The target was a helicase associated domain-containing protein from Glutamicibacter.

Target sequence: MAQWVALQRNAYRKGGMSAAKIVLLDQLQGWKVDVAQQRRDGHWRNMLNAVSAYVASTGQMPRYKTYATEHEHRLGVWLHHQHQARTENTLLSWRLAALNEAAPGWRSRS

Starting antibody Fv, each chain numbered sequentially: VH: EVKLQESGPSLVKPSQTLSLTCSVTGDSVAEDDWSWIRQFPGNRLEYMGFVNHRGNTYYNPSLKSRISITRDTSKNQYYLDLNSVTTEDTAVYYCANLLDSYWGQGTTVTVSS VL: DIELTQSPATLSVTPGNSVSISCRASQSIDDDYGQDRLFWYQQKSHESPRLLIKYAETLESGIPSRFSGSGSGTDFTLSINSVETEDLAVYFCQQYSEHLYTFGGGTKLEIK

Backbone model:
Amino acid sequence: MAQWVALQRNAYRKGGMSAAKIVLLDQLQGWKVDVAQQRRDGHWRNMLNAVSAYVASTGQMPRYKTYATEHEHRLGVWLHHQHQARTENTLLSWRLAALNEAAPGWRSRS
Amino acid sequence: EVKLQESGPSLVKPSQTLSLTCSVTGDSVAEDDWSWIRQFPGNRLEYMGFVNHRGNTYYNPSLKSRISITRDTSKNQYYLDLNSVTTEDTAVYYCANLLDSYWGQGTTVTVSS
Amino acid sequence: DIELTQSPATLSVTPGNSVSISCRASQSIDDDYGQDRLFWYQQKSHESPRLLIKYAETLESGIPSRFSGSGSGTDFTLSINSVETEDLAVYFCQQYSEHLYTFGGGTKLEIK
């Protein structure tokens, strides 16, 4: 079942699926959803939420070089990798927008 | 530009202490975590440990009582001491900052009588 | 300590074909937020390791898009689509947990 659904998602993505078959598959709730990508994006959002909470509780961005705790270090390393992605223009636009909203000033502070 | 450079002896006798220096330019040893990694013949990498921004150290348990990592922030250097070496300690030794992916070129140390 | 087991130890491929390299962790390496702290490195002969993939799936800048990473929890995969001759190297997975970095045993990719 799951393997068969994955094959249908590939066919749909490639544009080779008839309208009649799409209508039948639409009865399967969520068949078009890329579950693996959805999980990866959810994990990314969890890390952003943790950074936002850290800033709310401490008043500063988590640091990766001069961190005080392992919790701060974990968040600081993740944030540092977002900085690298932004500088290299590989940060997805929705992720950049989410960082700007949830952790304003993240680009200017370390 | 950040550069890491290993230095020290290429030959050490069994039972002696292996002592290496990593010289860092373009970044501060007083900040961040600074690591030692070694690579055995046959390509296996072994993480040895690091010294952090407070001078605290964390070591691979397999090396526990034999290893010491120290630093001199005024010289911007950090050091590896590995006591009581055997021929099984023959490897290429790297200094590295893994967070920013800076690696030295590596230095080959042979333990042989 | 978390152990990383890579398979296969050696892989031989004709250019243009695709390969997958497995890395299995002895226990889950995701953090409290579900983020896997798993990284992939490439090491060519006489060179230091080069970072390819961050957090299991994120391609490092400057790395060709034929490289990709997947997996979660304990099982991770590095995939190389349409292997090129310059991909001859040893590939390592690496994790960071509990103050220590751990490397997998390596996978040597040979080009036929």
């Amino acid at each position: 079942m799951a393997q068969w659904v994955a094959l249908q998602r590939n066919a749909y993505r490639k544009g080779g699926m008839s309208a009649a078959k799409i209508v039948l598959l639409d009865q399967l709730q969520g068949w078009k959803v890329d579950v693996a990508q959805q999980r990866r994006d959810g994990h990314w959002r969890n890390m952003l939420n943790a950074v936002s909470a850290y800033v709310a509780s401490t008043g500063q961005m988590p640091r990766y070089k001069t961190y005080a705790t392992e919790h701060e270090h974990r968040l600081g390393v993740w944030l540092h990798h977002q900085h690298q992605a932004r500088t290299e223009n590989t940060l997805l636009s929705w992720r950049l927008a989410a960082l700007n909203e949830a952790a304003p000033g993240w680009r200017s502070r370390s | 530009e950040v550069k890491l450079q290993e230095s020290g002896p290429s030959l050490v006798k069994p039972s002696q202490t292996l002592s290496l220096t990593c010289s860092v330019t373009g970044d501060s040893v007083a900040e961040d975590d600074w690591s030692w990694i070694r690579q055995f013949p046959g390509n296996r990498l072994e993480y040895m440990g690091f010294v952090n921004h407070r001078g605290n150290t964390y070591y691979n348990p397999s090396l526990k009582s034999r290893i010491s990592i120290t630093r001199d922030t005024s010289k911007n250097q950090y050091y590896l001491d590995l006591n009581s070496v055997t021929t099984e300690d023959t490897a290429v030794y790297y200094c590295a900052n893994l967070l920013d992916s800076y690696w030295g070129q590596g230095t080959t140390v042979t333990v042989s009588s | 300590d978390i152990e990383l087991t890579q398979s296969p130890a050696t892989l031989s491929v004709t250019p243009g074909n695709s390969v997958s390299i497995s890395c299995r962790a002895s226990q889950s390496i995701d953090d409290d937020y579900g983020q896997d702290r798993l990284f992939w490195y490439q090491q060519k002969s006489h060179e230091s390791p080069r970072l390819l993939i961050k957090y299991a799936e994120t391609l490092e800048s400057g790395i060709p898009s034929r490289f990709s990473g997947s997996g979660s929890g304990t099982d991770f995969t590095l995939s190389i689509n349409s292997v090129e001759t310059e991909d001859l190297a040893v590939y390592f997975c690496q994790q960071y947990s509990e103050h220590l970095y751990t490397f997998g045993g390596g996978t040597k990719l040979e080009i036929k």

All structures and mutation effects were inferred from computational predictions rather than measured.

## Trial 1

Heavy Asp32Asn, His53Ile and Leu99Val and light Gly34Arg were made in the starting design, which had no reliable placement on the target. The set was a non-event for predicted binding. Heavy Asn32 touched target Lys65, heavy Ile53 lay along target Lys65 to Tyr67, heavy Val99 met target Tyr64, Val77 and His81, and light Arg34 met target His43. These contacts did not explain the flat result, and the start remained the working design.

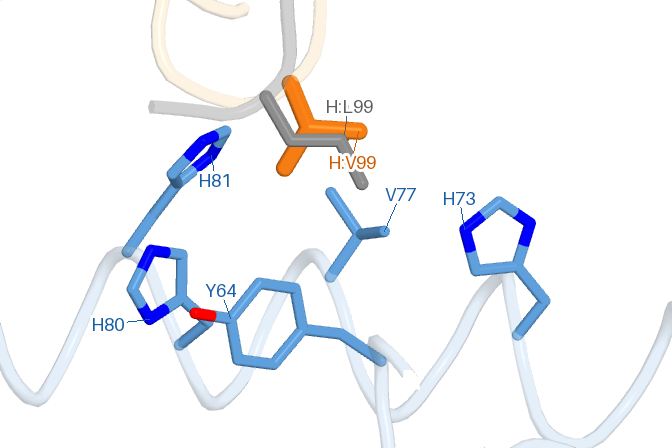
Heavy Leu99Val near target Tyr64, Val77 and His81, with the old side chain gray, the new one orange and target residues blue. Only one of the repeated predictions is pictured each time, with dashes for its possible hydrogen bonds; the description keeps to bonds found in a majority of the models.

## Trial 2

Heavy Asn52Gln and light Gly34Asn enlarged two residues with no assignable contacts. The variant's modelled grip neither tightened nor loosened. Its placement remained uncertain.

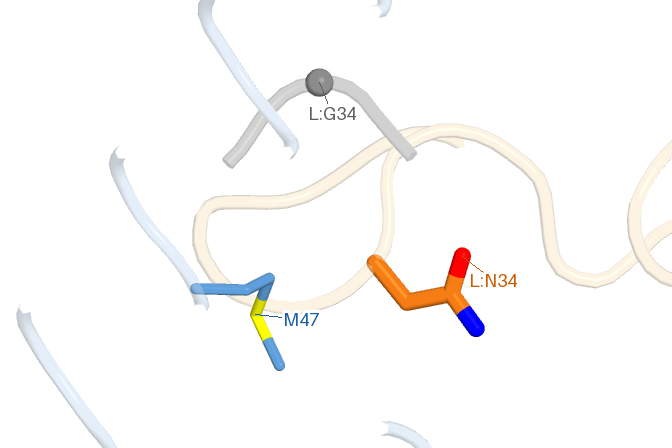
Light Gly34Asn near target Met47, with the old binder overlaid on the new pose.

## Trial 3

Heavy Glu31Leu, Asp32Gln and His53Val and light Arg37Asp altered three loops whose partners were still unknown. The binder was expected to bind less avidly than the working design. No trustworthy complex emerged to explain why.

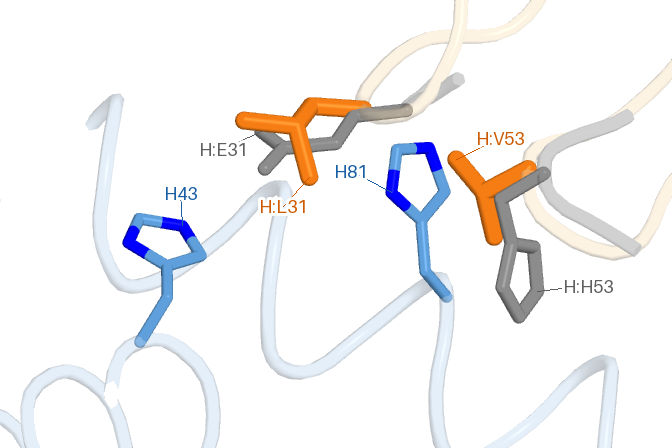
Heavy His53Val and Glu31Leu near target His43 and His81, with the old binder overlaid on the new pose.

## Trial 4

Light Glu57Thr removed a CDR-L2 charge with no established partner. It made no real difference to predicted binding, and the docking stayed unresolved.

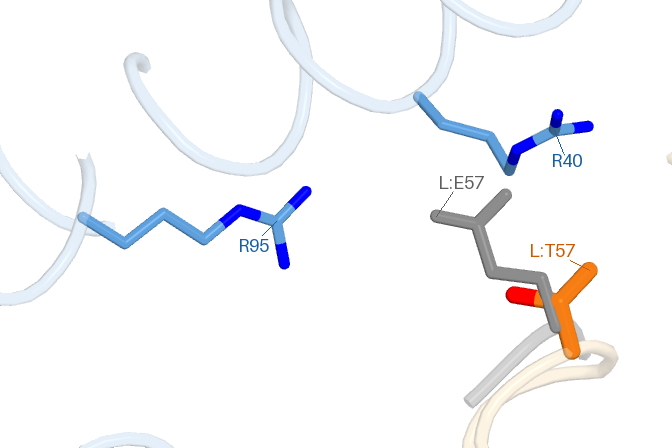
Light Glu57Thr near target Arg40 and Arg95.

## Trial 5

Heavy Asp32Gly removed a CDR-H1 side chain whose contacts were undefined. The modelled grip tightened, and this variant became the working design. Heavy Gly32 formed a backbone-to-backbone hydrogen bond with target Lys65. Glycine's small size and flexibility probably let the two main chains meet, an advantage the asparagine and glutamine tried earlier would have lacked.

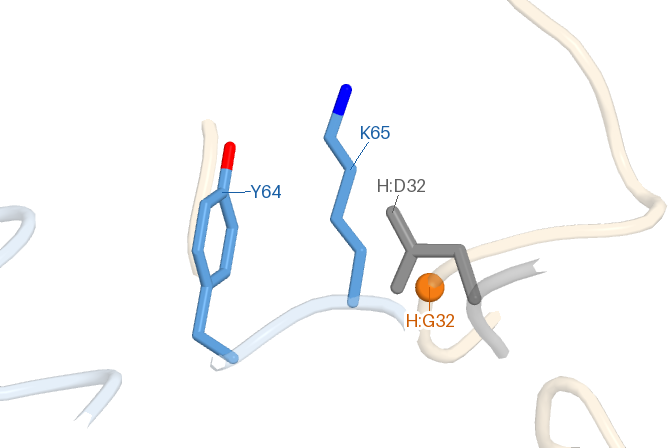
Heavy Asp32Gly near target Tyr64 and Lys65.

## Trial 6

Heavy Asp33Glu, Arg54Lys and Tyr58Asp accompanied light Lys54Arg. Heavy Asp33 had hydrogen-bonded to target Tyr67, heavy Arg54 had grazed target Tyr67 and Ala68, and heavy Tyr58 had no steady partner. Light Lys54, in the framework, had hydrogen-bonded to target Gln84.

The binder was predicted to bind less avidly than the working design. Yet both bonds survived, heavy Lys54 bonded to the backbone of target Ala68, and light Arg54 added a bond to target His81. The contacts left the loss unexplained.

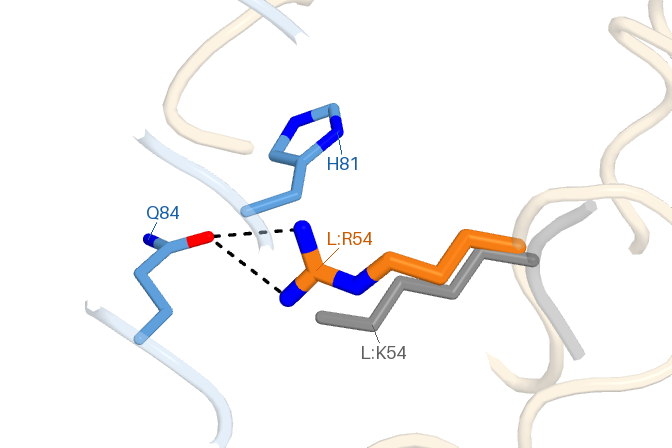
Light Lys54Arg near target His81 and Gln84.

## Trial 7

The light chain received Asp31Leu, Arg37Gln, Ala56Val and Glu57Asp. Its Asp31 had brushed target Met47 and Arg74, its Arg37 had sat near that same arginine, its Ala56 had no lasting contact, and its Glu57 had salt-bridged target Arg40.

The combination was neutral for computed binding. Light Asp57 only just reached target Arg40, and the other three had no steady partners. Relief of repulsion between the arginines may have offset the lost bridge.

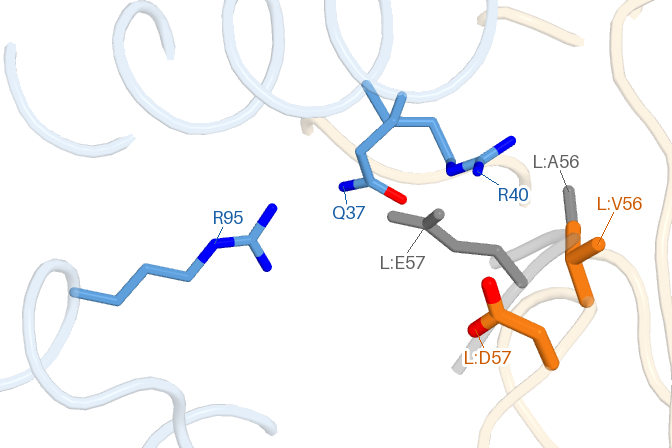
Light Glu57Asp and Ala56Val near target Gln37, Arg40 and Arg95.

## Trial 8

Heavy Arg54Lys and Tyr58Phe joined light Tyr55Lys and Glu57Asp. The two heavy residues had made little or no contact, while light Tyr55 had rested on target His81 and light Glu57 had paired with target Arg40.

The predicted grip neither tightened nor loosened. Light Lys55 hydrogen-bonded to target His81, light Asp57 kept the salt bridge this time, and heavy Lys54 again bonded to target Ala68. Light Lys54 lost its bond to target Gln84, so gains and losses may have cancelled.

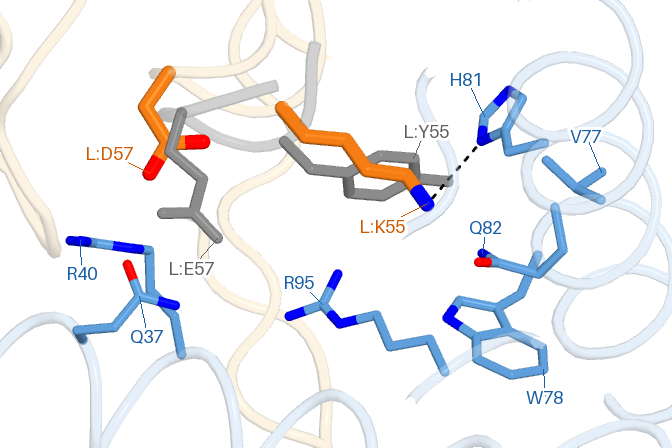
Light Tyr55Lys and Glu57Asp near target Arg40, Trp78 and His81.

## Trial 9

Heavy Glu31Asp, Asp33Asn and His53Tyr came with light Gln35Phe. The three heavy residues had held target Lys65 to Tyr67 through packing and hydrogen bonds, and light Gln35 had leaned on target Met47.

The binder was expected to bind far less avidly than the working design. It could no longer be placed reliably. A disturbed fit around the target's Tyr67 loop was a plausible cause, though no single mutation could be blamed.

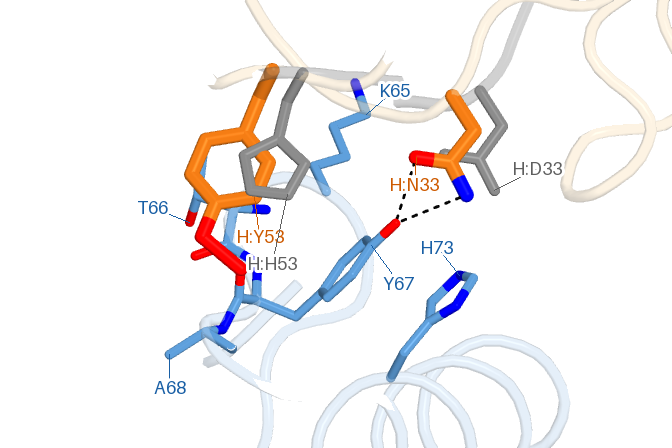
Heavy His53Tyr and Asp33Asn near target Thr66, Tyr67 and His73.

## Trial 10

Heavy Asn52Val and Arg54Phe were combined with light Tyr33Leu and Tyr55Phe. Heavy Asn52 had hydrogen-bonded to target Tyr67, which heavy Arg54 had grazed. Light Tyr33 had spread across target Asn46, Met47, Ala50, Arg74 and Leu75, and light Tyr55 had touched target His81.

The set was a loss for predicted binding. Heavy Phe54 lay against target Tyr67 and light Phe55 against target His81, but heavy Val52 could not keep the hydrogen bond, and light Leu33 reached only target Met47. Either deficit could have been responsible.

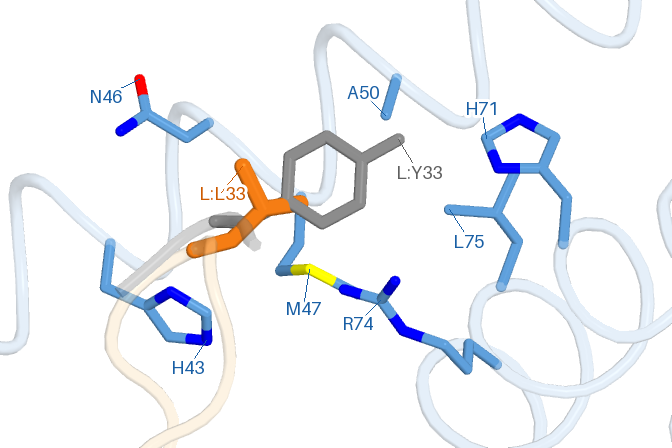
Light Tyr33Leu near target Asn46, Met47, Ala50 and Arg74.

## Trial 11

Heavy Leu99Val was paired with light Arg37Trp. The leucine, in CDR-H3, had touched target Val77, and the arginine, in CDR-L1, had faced the like charge of target Arg74.

The modelled grip tightened greatly, and both mutations entered the working design. Heavy Val99 nestled against target Tyr64 and Val77, its backbone bonding to target His81. Light Trp37 covered target Arg74 and Val77, and light Tyr96 gained a hydrogen bond to target Glu70. Replacing repulsion with a broad ring against the helix probably helped. The valine had made the same contacts in trial 1 without a net gain, and neither mutation was tested alone.

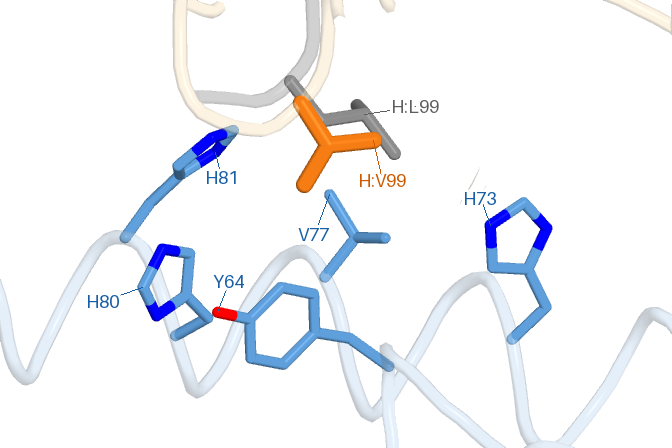
Heavy Leu99Val near target Tyr64, Val77 and His81.

## Trial 12

The light chain received Trp37Phe, Glu60Gln, Tyr96Asp and Tyr101Arg. Its Trp37 had covered target Arg74 and Val77, its Tyr96 had engaged target Glu70 and Arg74, and the other two had no steady contacts.

The binder was predicted to bind far less avidly than the working design. Light Phe37 fell short of target Val77, and light Asp96 made only a backbone bond to target Arg74. Reduced aromatic surface and an acid near target Glu70 were likely costs.

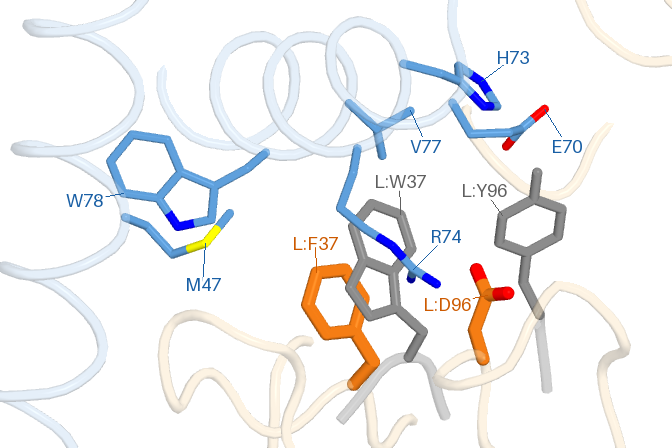
Light Trp37Phe and Tyr96Asp near target Glu70, Arg74 and Val77.

## Trial 13

Heavy Val99Leu, a reversion, accompanied light Tyr33Leu. The valine had engaged target Tyr64, Val77 and His81, and the tyrosine target Asn46, Met47, Ala50 and His71.

The pair was a large loss for computed binding. Heavy Leu99 touched target His73 and Val77 but gave up target Tyr64 and His81. Light Leu33 kept a backbone bond to target Asn46 but packed only against target Met47. Poorer fit at both sites may have contributed.

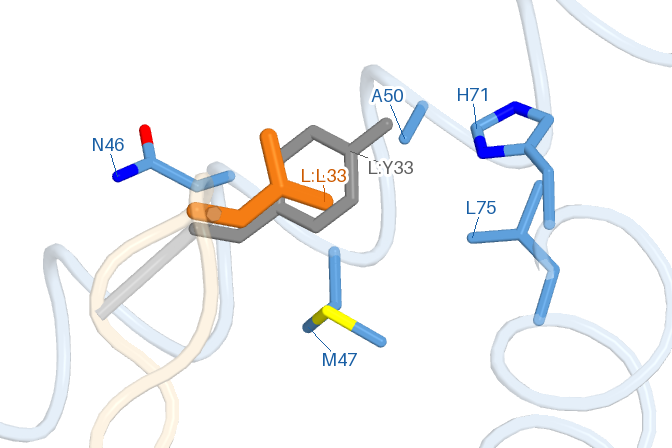
Light Tyr33Leu near target Asn46, Met47, Ala50 and His71.

## Trial 14

Heavy Asp33Glu was paired with light Trp37Tyr. The aspartate had hydrogen-bonded to target Tyr67 and His73, and the tryptophan had lain over target Arg74 and Val77.

The predicted grip loosened sharply. Heavy Glu33 still touched target His73 but no longer bonded to it, and light Tyr37 merely skimmed target Met47 and Arg74. Like phenylalanine, tyrosine seemed too small to stand in for tryptophan.

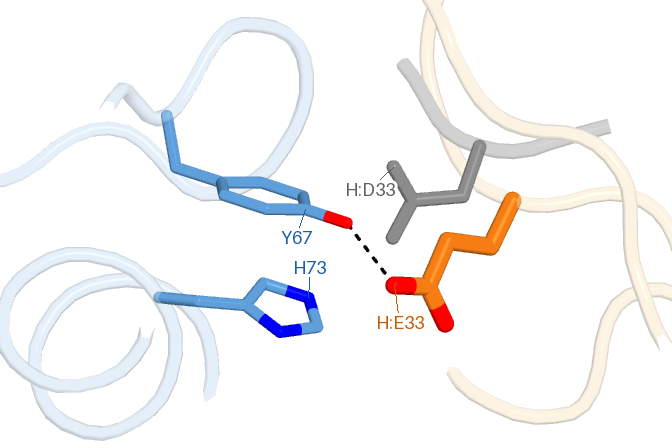
Heavy Asp33Glu near target Tyr67 and His73.

## Trial 15

Heavy Asp100Lys came with light Tyr55Arg. The aspartate had hydrogen-bonded to target Tyr64 and His80, while the tyrosine had rested on target Trp78 and His81, bonding to the latter.

The binder was expected to bind far less avidly than the working design. No dependable placement remained. The charge reversal was a likely cause, since lysine could not accept hydrogen bonds as aspartate did, but the trial did not separate the two mutations.

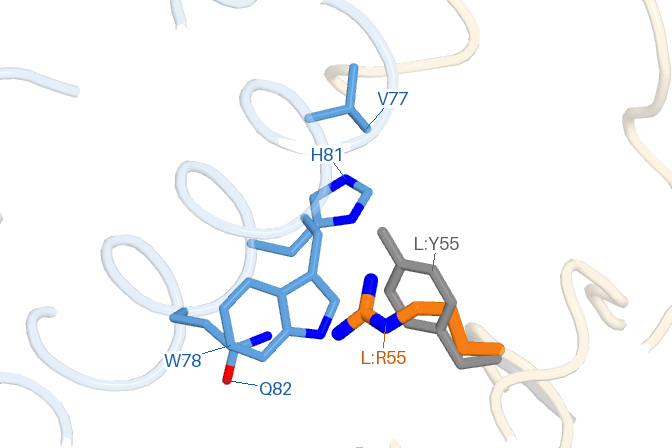
Light Tyr55Arg near target Trp78 and His81, with the variant overlaid on the earlier design's pose.

## Trial 16

Heavy Arg54Lys joined light Asp32Glu, Tyr55Arg and His99Arg. Heavy Arg54 had grazed target Tyr67 and Ala68, and light Asp32 had no steady partner. Light Tyr55 had engaged target Trp78 and His81, and light His99 had touched target Glu70.

The set was a gain for predicted binding, and all four were carried forward. Light Glu32 and its neighbor Asp31 salt-bridged target Arg74, while light Arg99 bridged to target Glu70. Heavy Lys54 bonded to the backbone of target Ala68, as it had in trials that brought no gain. Light Arg55 preserved the tyrosine's contacts, pointing further toward heavy Asp100Lys as the problem in trial 15. Better charge pairing probably outweighed the heavy chain's lost hydrogen bonds to target His73 and His81.

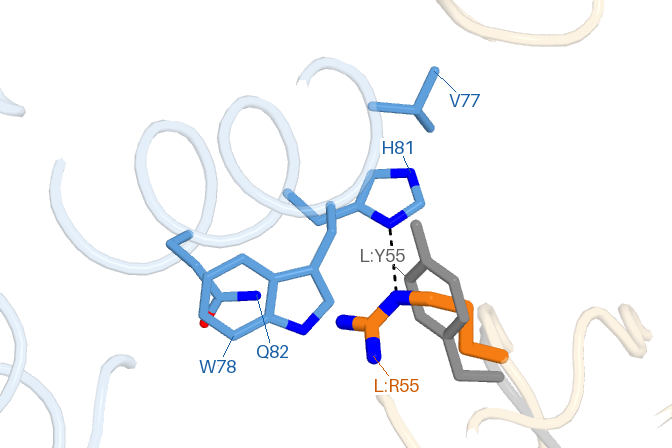
Light Tyr55Arg near target Val77, Trp78 and His81.

## Trial 17

Light Gln35Tyr replaced a residue that had hydrogen-bonded to the backbone of target His43 and touched target Met47. The modelled grip loosened, and the glutamine was retained.

The tyrosine lay against target His43, Met47 and Trp78 and bonded to the last. However, the backbone bond disappeared, as did light Asp31's bridge to target Arg74 and light Tyr33's bond to target His71. The ring probably gained its contacts by shifting the rest of CDR-L1.

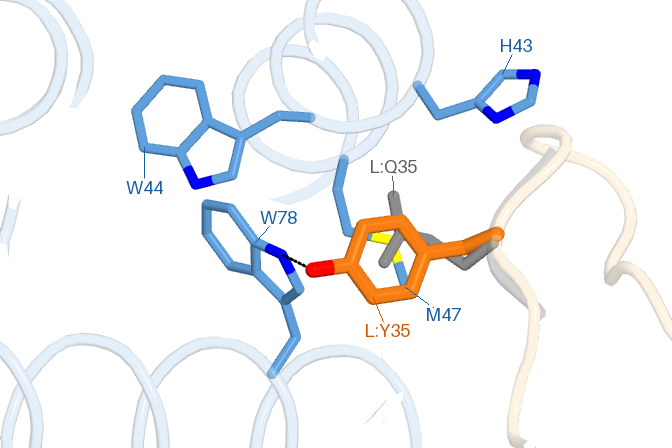
Light Gln35Tyr near target His43, Met47 and Trp78.

## The final design

The trial 16 variant was best overall, with predicted binding far better than the start. It carried heavy Asp32Gly, Arg54Lys and Leu99Val and light Asp32Glu, Arg37Trp, Tyr55Arg and His99Arg.

Final sequence: VH: EVKLQESGPSLVKPSQTLSLTCSVTGDSVAEGDWSWIRQFPGNRLEYMGFVNHKGNTYYNPSLKSRISITRDTSKNQYYLDLNSVTTEDTAVYYCANLVDSYWGQGTTVTVSS VL: DIELTQSPATLSVTPGNSVSISCRASQSIDDEYGQDWLFWYQQKSHESPRLLIKRAETLESGIPSRFSGSGSGTDFTLSINSVETEDLAVYFCQQYSERLYTFGGGTKLEIK

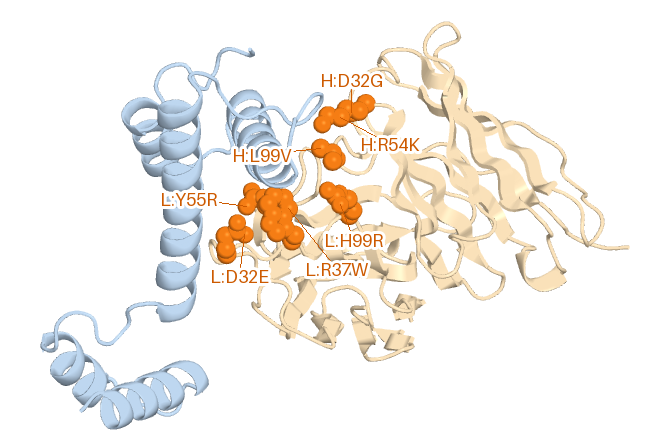
The final complex, with the target pale blue, the binder pale orange and side chains that differ from the start as orange spheres.

## What the predictions favored

Along the target's Tyr64 to Ala68 loop, the predictions favored glycine at heavy 32, the only gain traced to a single mutation. They also favored compact hydrogen-bonding residues: heavy Asp33, Asn52 and His53 around target Tyr67, and heavy Asp100 at target Tyr64 and His80.

Against the target's helices, they favored a small hydrophobic valine at heavy 99 and broad rings at light Tyr33, Trp37 and Tyr96. Opposite charges completed the fit, with acids at light 31 and 32 for target Arg74, an acid at light 57 for target Arg40, and arginine at light 99 for target Glu70. Light 55 kept contact with target His81 as either an aromatic or a long basic residue.

The changes to avoid were smaller side chains at light 33 or 37, a longer acid at heavy 33, a positive charge at light 37 or heavy 100, an acid at light 96, and tyrosine at light 35. Only the last was tested alone, so the others remained inferences from combined mutations.